A tryptophan set in a strand between two acidic residues is the most distinctive feature of this site on the Rho-binding antiterminator from Thermithiobacillus. A helix and nearby loops complete the surface facing an 82-residue minibinder. Every structure and every effect on binding described here comes from computation, not experiment.

Target: MNPPYEPVSCVFHEQLEMAARRRRPVGLRLKSGETLHGVIEDVWTEAGAEYLRLADQQGRASTWRLDALDALWEDDDRGA

Starting binder: MEENLSPAQKEAYLIIQRAKKAKSGNKKYAKRFLKLIKFFSEEELEEVVEEVKENLKNFSDEFLGRIAYGTAKRHLKKKLAQ

Predicted structure:
Amino acid sequence: MNPPYEPVSCVFHEQLEMAARRRRPVGLRLKSGETLHGVIEDVWTEAGAEYLRLADQQGRASTWRLDALDALWEDDDRGA
Amino acid sequence: MEENLSPAQKEAYLIIQRAKKAKSGNKKYAKRFLKLIKFFSEEELEEVVEEVKENLKNFSDEFLGRIAYGTAKRHLKKKLAQ
Repeated sequence: MNPPYEPVSCVFHEQLEMAARRRRPVGLRLKSGETLHGVIEDVWTEAGAEYLRLADQQGRASTWRLDALDALWEDDDRGA
Repeated sequence: MEENLSPAQKEAYLIIQRAKKAKSGNKKYAKRFLKLIKFFSEEELEEVVEEVKENLKNFSDEFLGRIAYGTAKRHLKKKLAQ
């Protein structure tokens, strides 16, 4: 049974949208405590919930409900 | 004044008007949704509007513009991936 979707704040949603547009490496903290790293490729609405798609360091894509997220930060660009 | 709006365009406009009357945050997203409408054929817009209505069943009106935009954006992305 999926828990009801709990909409994130408009501020946090906009931060996620901007991160997706910038295509820069980010960190995401889940409410479970786990930390994810990658590039947000998309943010969208489907089937009564909101999602993002994250491509990890290996290029594997995963999909996460936005209400599973607790924090977002941009990882440092190391420069080449 | 009144253009020859298709049924789907009329529905989309009503969504936009309703979103603009809600919280001010919705107004920004309503404008974003409006900008996406032009990229859809009439048949595609019918599909988008139907899905927006379905998605809204799970949200209060304060999210209306955001949900309309997020739904339309997904449809556009799927269209462009073809």

Each step mutates the binder and is compared with the current lead, initially the starting design.

Do Y29F, E51R, F63H and R66W together weaken predicted binding? Yes, greatly, leaving no reliable model of the complex. In the lead, binder Tyr29 hydrogen-bonds to target His13 and Glu14, while Arg66 bonds to the target's Val8 backbone and pairs with its Glu50. Phenylalanine lacks the hydroxyl and tryptophan the charge, which may explain the loss. Binder Phe63, resting on target Pro7, and the peripheral Glu51 change too, so the blame is shared.

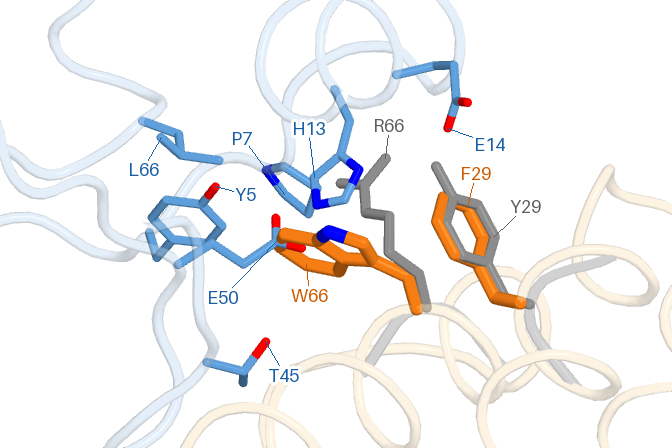
R66W and Y29F overlaid on the earlier pose near target His13, Glu14 and Glu50, with old side chains gray, new ones orange and target residues blue. Only one of the repeated predictions is pictured each time, with dashes for its possible hydrogen bonds; some don't hold up in repeat predictions, and the text doesn't count them.

Does the Y29S, N55T, F59H, R74D variant show enhanced predicted affinity over the current lead? No, it is sharply diminished, and the binder's placement is uncertain. Binder Asn55 normally bonds to the backbone of target Ala47 and Gly48, and Phe59 covers target Tyr5, Pro7 and Gly48. Binder Arg74 lies against target Trp44 and pairs with Glu46, which would probably repel an aspartate. Serine at 29 is also likely too short to replace tyrosine.

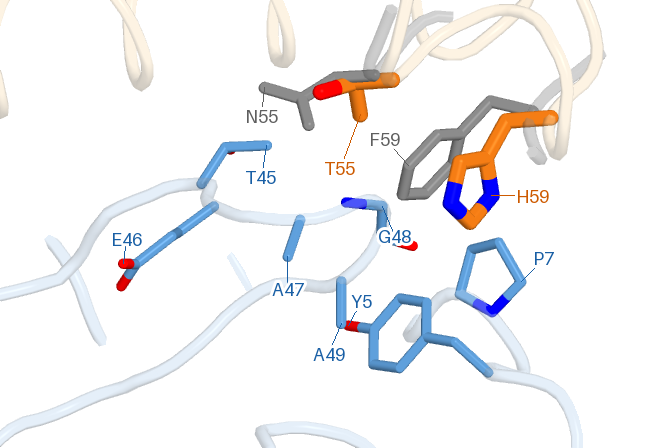
F59H and N55T overlaid on the earlier pose, with target Tyr5, Pro7, Ala47 and Gly48.

I'm curious: do R32L, Y69F and K73N leave the target bound more firmly in the model? No, less firmly. The binder gives up salt bridges from Arg32 to target Glu14 and from Lys73 to target Glu17, plus hydrogen bonds from Tyr69 to target Arg21 and from Lys73 to the target's Val43 backbone. None of the uncharged replacements keeps a steady contact, and binder Tyr29 stops packing on target His13.

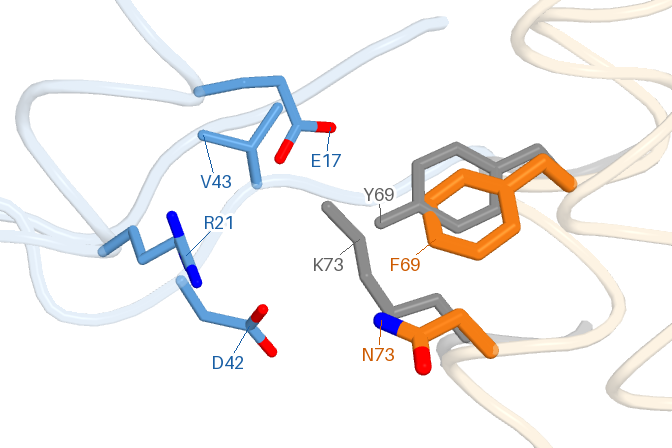
K73N and Y69F, with target Glu17, Arg21, Asp42 and Val43.

Do A22Y, G25R and K77M weaken computed binding? No, they strengthen it, and this variant becomes the current lead. The binder's new Arg25 reaches target Cys10, which glycine did not. Met77 keeps the lysine's packing on target Asp42 without placing a positive charge near target Arg23, and binder Lys73 gains a salt bridge to Asp42. Binder position 22 makes no lasting contact either way. Added packing and reduced repulsion are both plausible, but neither is tested alone.

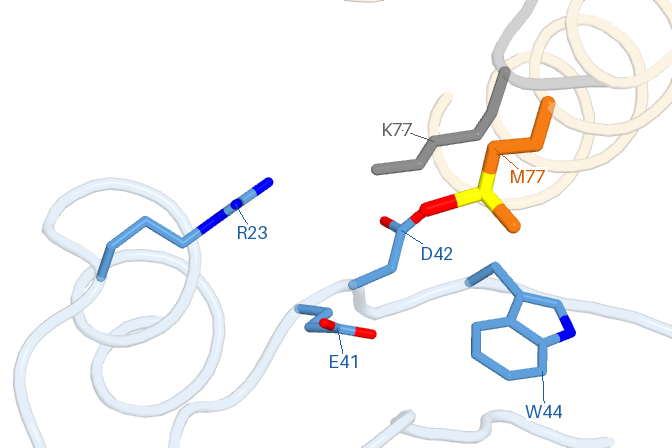
K77M, with target Arg23, Asp42 and Trp44.

Is affinity predicted to be enhanced by R66K, Y69H and M77F? No, it falls steeply, with no dependable docking. Lysine keeps the charge of binder Arg66 but lacks the branched tip that can serve both Val8 and Glu50 on the target. Histidine at 69 may fall short of target Arg21, and phenylalanine puts a rigid ring where methionine meets target Asp42.

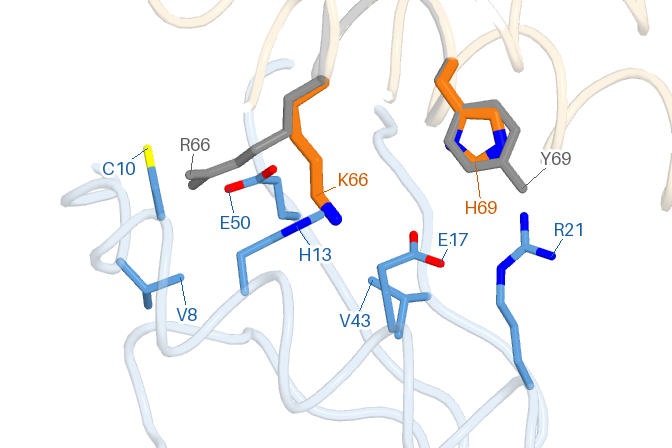
R66K and Y69H overlaid on the earlier pose, with target Val8, His13, Arg21 and Glu50.

Would R25W, K28R, I67D and G70T leave the target more firmly held in the model? No, far less firmly, and no convincing complex forms. In the lead, binder Gly70 makes a backbone-to-backbone hydrogen bond with target Thr45, a close approach that threonine could obstruct. Aspartate at 67 replaces packing on target Thr45 and Glu50 with a likely charge conflict. The binder's contacts from Arg25 to target Cys10 and Lys28 to target Glu14 are also at stake.

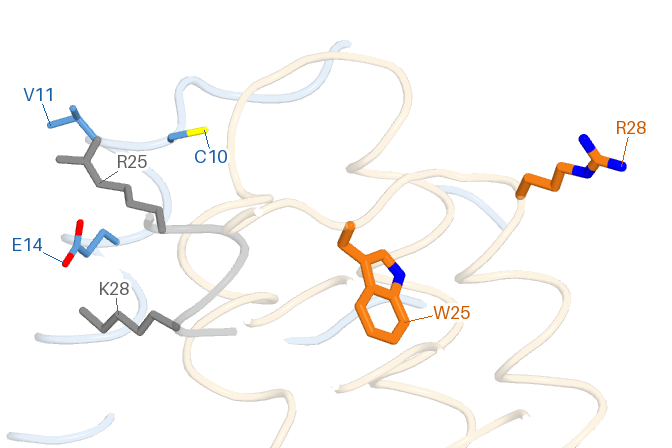
K28R and R25W overlaid on the earlier pose, with target Cys10, Val11 and Glu14.

Are Y29M, G70P and K73Q expected to weaken binding? Yes, severely, and the modelled arrangement is doubtful. Proline has no backbone amide hydrogen and tends to distort helices, a poor match for the binder's close approach to target Thr45. Methionine cannot reproduce the hydroxyl bond from binder Tyr29 to target His13, nor glutamine the salt bridges from binder Lys73 to target Glu17 and Asp42.

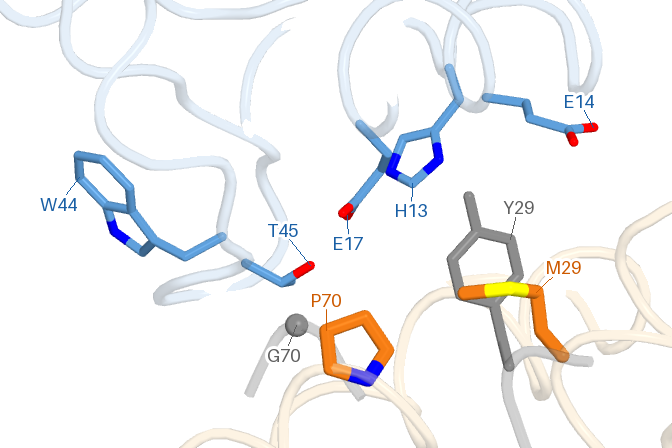
Y29M and G70P, with target His13, Glu14, Trp44 and Thr45.

Does the R25I, I37L, M77R, K78E variant show enhanced computed affinity? No, it is comparable, and the lead stays. Binder Ile25 packs on target Cys10 as arginine does, and Phe63 now touches it too. Binder Arg77 pairs with target Asp42 and leans on Trp44, so a positive charge can be accommodated here. Binder positions 37 and 78 have no steady partner before or after.

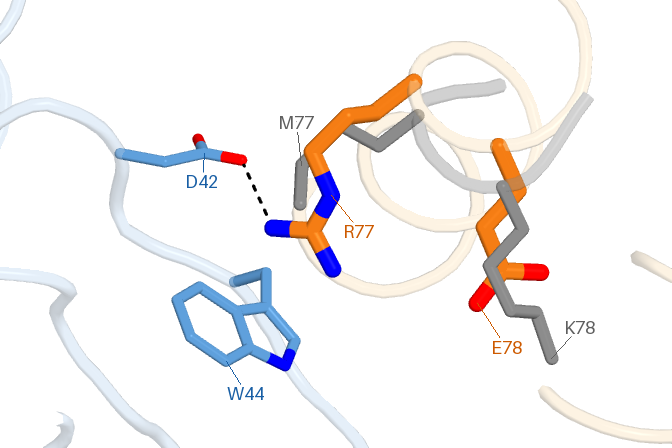
M77R and K78E, with target Asp42 and Trp44.

I wonder whether E2L, R25G and N55Q give a firmer predicted grip on the target? No, a much looser one. Binder position 2 stays out of contact, while Gly25 loses target Cys10. Gln55, one carbon longer than asparagine, only grazes the target's Thr45 to Gly48 stretch and loses the backbone hydrogen bonds. The binder's Gly70 bond to target Thr45, Arg74 bridge to target Glu46 and Phe59 packing on target Glu50 also disappear. The longer side chain may unseat this region, though the return to glycine could contribute.

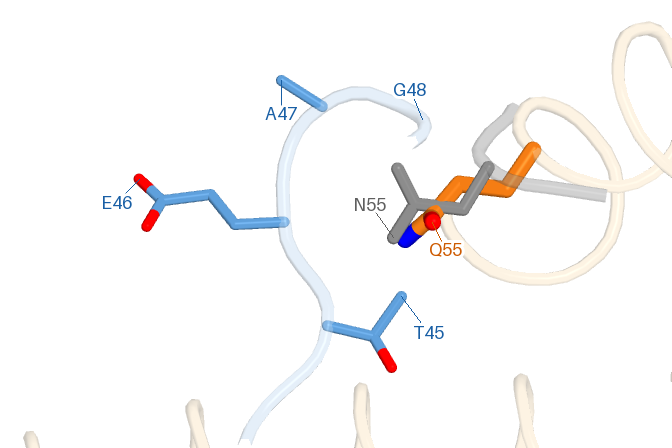
N55Q, with target Thr45, Glu46, Ala47 and Gly48.

Do R32M, N55I and G70E weaken modelled binding? Yes, heavily, with no trustworthy placement. Methionine removes the positive charge of binder Arg32 near target Arg21, but any relief is evidently outweighed. Isoleucine cannot make the side-chain hydrogen bonds of binder Asn55, and glutamate at 70 probably crowds target Thr45.

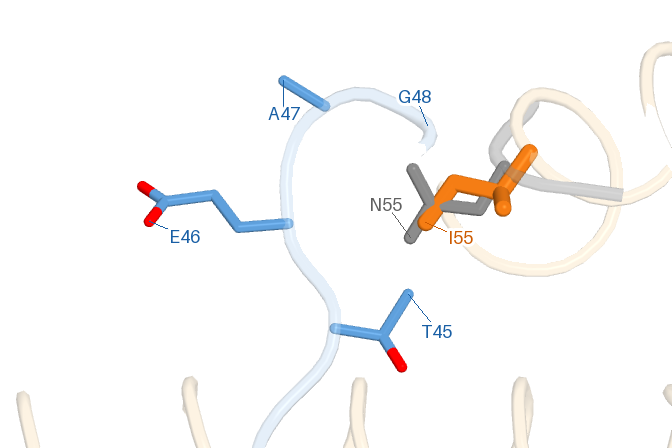
N55I overlaid on the earlier pose, with target Thr45, Ala47 and Gly48.

Does the R32L, R66H, Y69K variant have enhanced predicted affinity? No, greatly diminished, and its position on the target is unresolved. Leucine also removes the charge at binder position 32, but lysine at 69 puts a new one where tyrosine bonds to target Arg21. Histidine, shorter and mostly neutral, is unlikely to span target Val8 and Glu50 as binder Arg66 does.

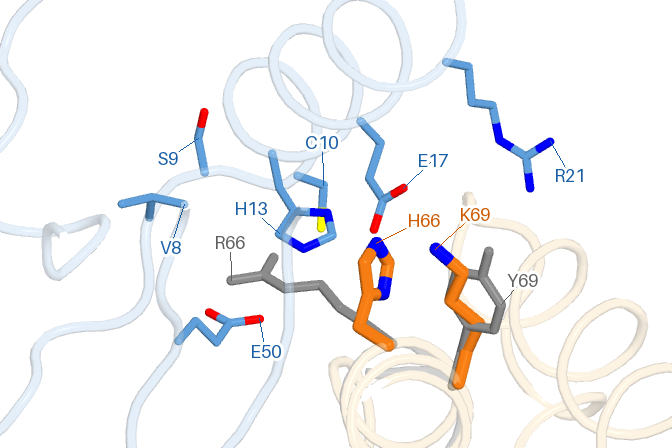
R66H and Y69K overlaid on the earlier pose, with target Val8, Arg21 and Glu50.

I'd like to know: do E3K, K23S, N26A and I67V leave the target bound more firmly in the model? Yes, more firmly, and all four carry into the new lead. The first three make no steady target contact. Binder Val67 only brushes target Thr45, where isoleucine packed on both Thr45 and Glu50. Elsewhere, binder Asn55 gains packing on target Gly48, Phe63 on target Cys10, and Lys78 a salt bridge to target Glu46. A smaller side chain may let the binder settle better, but the contacts do not reveal which mutation is responsible.

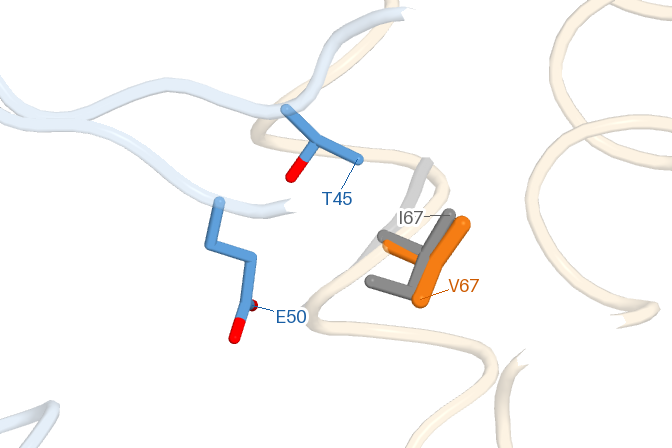
I67V, with target Thr45 and Glu50.

Is binding predicted to weaken with N55V, R66H, T71N and K73L? Yes, drastically, and no credible pose remains. Binder Thr71 hardly reaches target Thr45, so the other mutations seem likelier causes. They replace the binder's Asn55, Arg66 and Lys73, each of which hydrogen-bonds to target backbone, and valine and leucine have no polar group to offer.

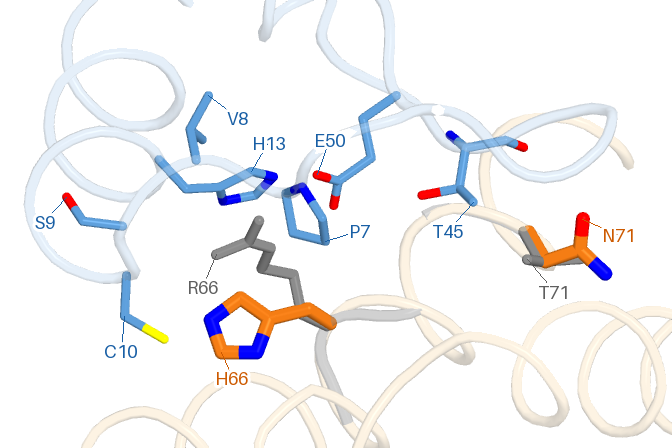
R66H and T71N overlaid on the earlier pose, with target Val8, His13, Thr45 and Glu50.

Does the R25N, Y29S, R66W, V67I variant show enhanced modelled affinity? No, it is far lower, without a well-defined complex. Binder Ile67 was compatible with docking in earlier leads, and asparagine at 25 may offer target Cys10 less packing. The stronger suspects are binder Tyr29 and Arg66, since both touch target His13 and their replacements probably break the surrounding polar bonds.

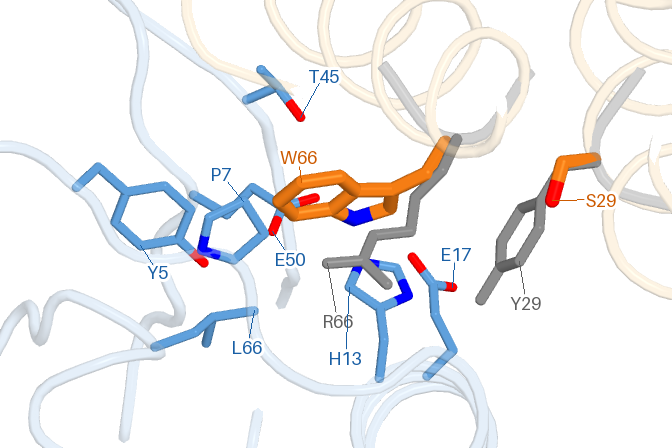
R66W and Y29S overlaid on the earlier pose, with target His13, Glu17 and Glu50.

And would Y29R, N58Q, Y69W and G70I hold the target more firmly, by prediction? No, much less firmly, with the docking in doubt. Isoleucine adds branched bulk where binder Gly70 meets target Thr45. Glutamine lengthens binder Asn58, which bonds to the target's Gly48 backbone, and both tyrosines lose the hydroxyls suited to target His13, Glu14 and Arg21.

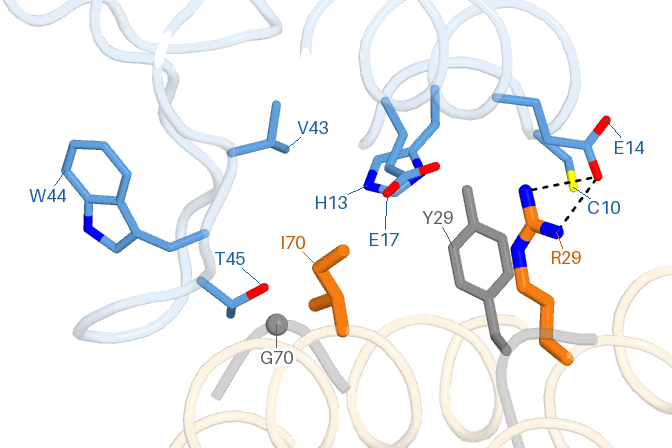
Y29R and G70I, with target His13, Glu14, Trp44 and Thr45.

Do Y13E, L56F and D61E weaken predicted binding? No, it looks unaffected, and the lead is unchanged. None of these binder positions touches the target steadily before or after, which fits the neutral result.

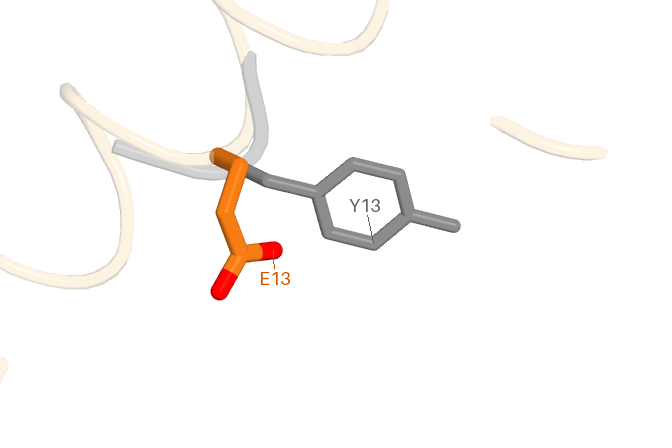
Y13E, with no target residue near enough to be drawn.

The best design carries A22Y, G25R and K77M together with E3K, K23S, N26A and I67V. It has a confidently modelled interface and is predicted to bind far better than the start.

Final binder: MEKNLSPAQKEAYLIIQRAKKYSSRAKKYAKRFLKLIKFFSEEELEEVVEEVKENLKNFSDEFLGRVAYGTAKRHLMKKLAQ

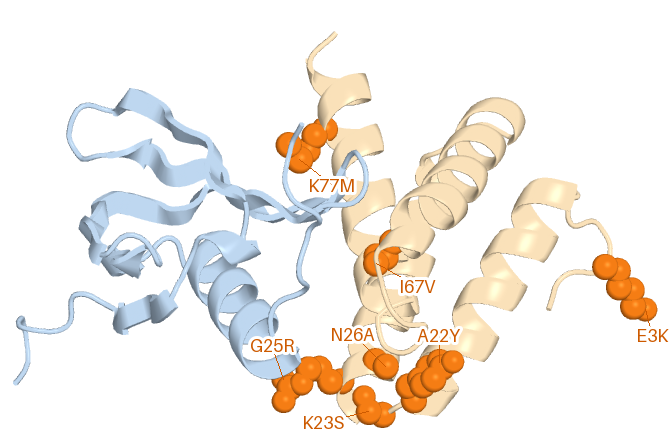
The final complex, with the target pale blue, the binder pale orange and side chains that differ from the start as orange spheres.

The predictions favor a binder that meets this target's acidic residues with long, positive side chains: Arg66 for target Glu50, Lys73 for Glu17 and Asp42, Arg74 and Lys78 for Glu46, and Lys28 and Arg32 for Glu14. They also favor a close fit to target backbone, through binder Asn55 and Asn58 at the Ala47–Gly48 loop and Gly70 at Thr45. Binder Tyr29 and Tyr69 supply hydroxyls to the target helix, while Phe59 and Phe63 cover target Pro7.

There is more latitude at binder position 25 (arginine or isoleucine), 67 (valine or isoleucine) and 77 (methionine or arginine). The modelled results argue against any side chain at 70, acids facing the target's glutamates, and replacement of binder Tyr29, Asn55, Arg66, Tyr69 or Lys73. Because mutations always come in groups, each of these preferences remains an inference.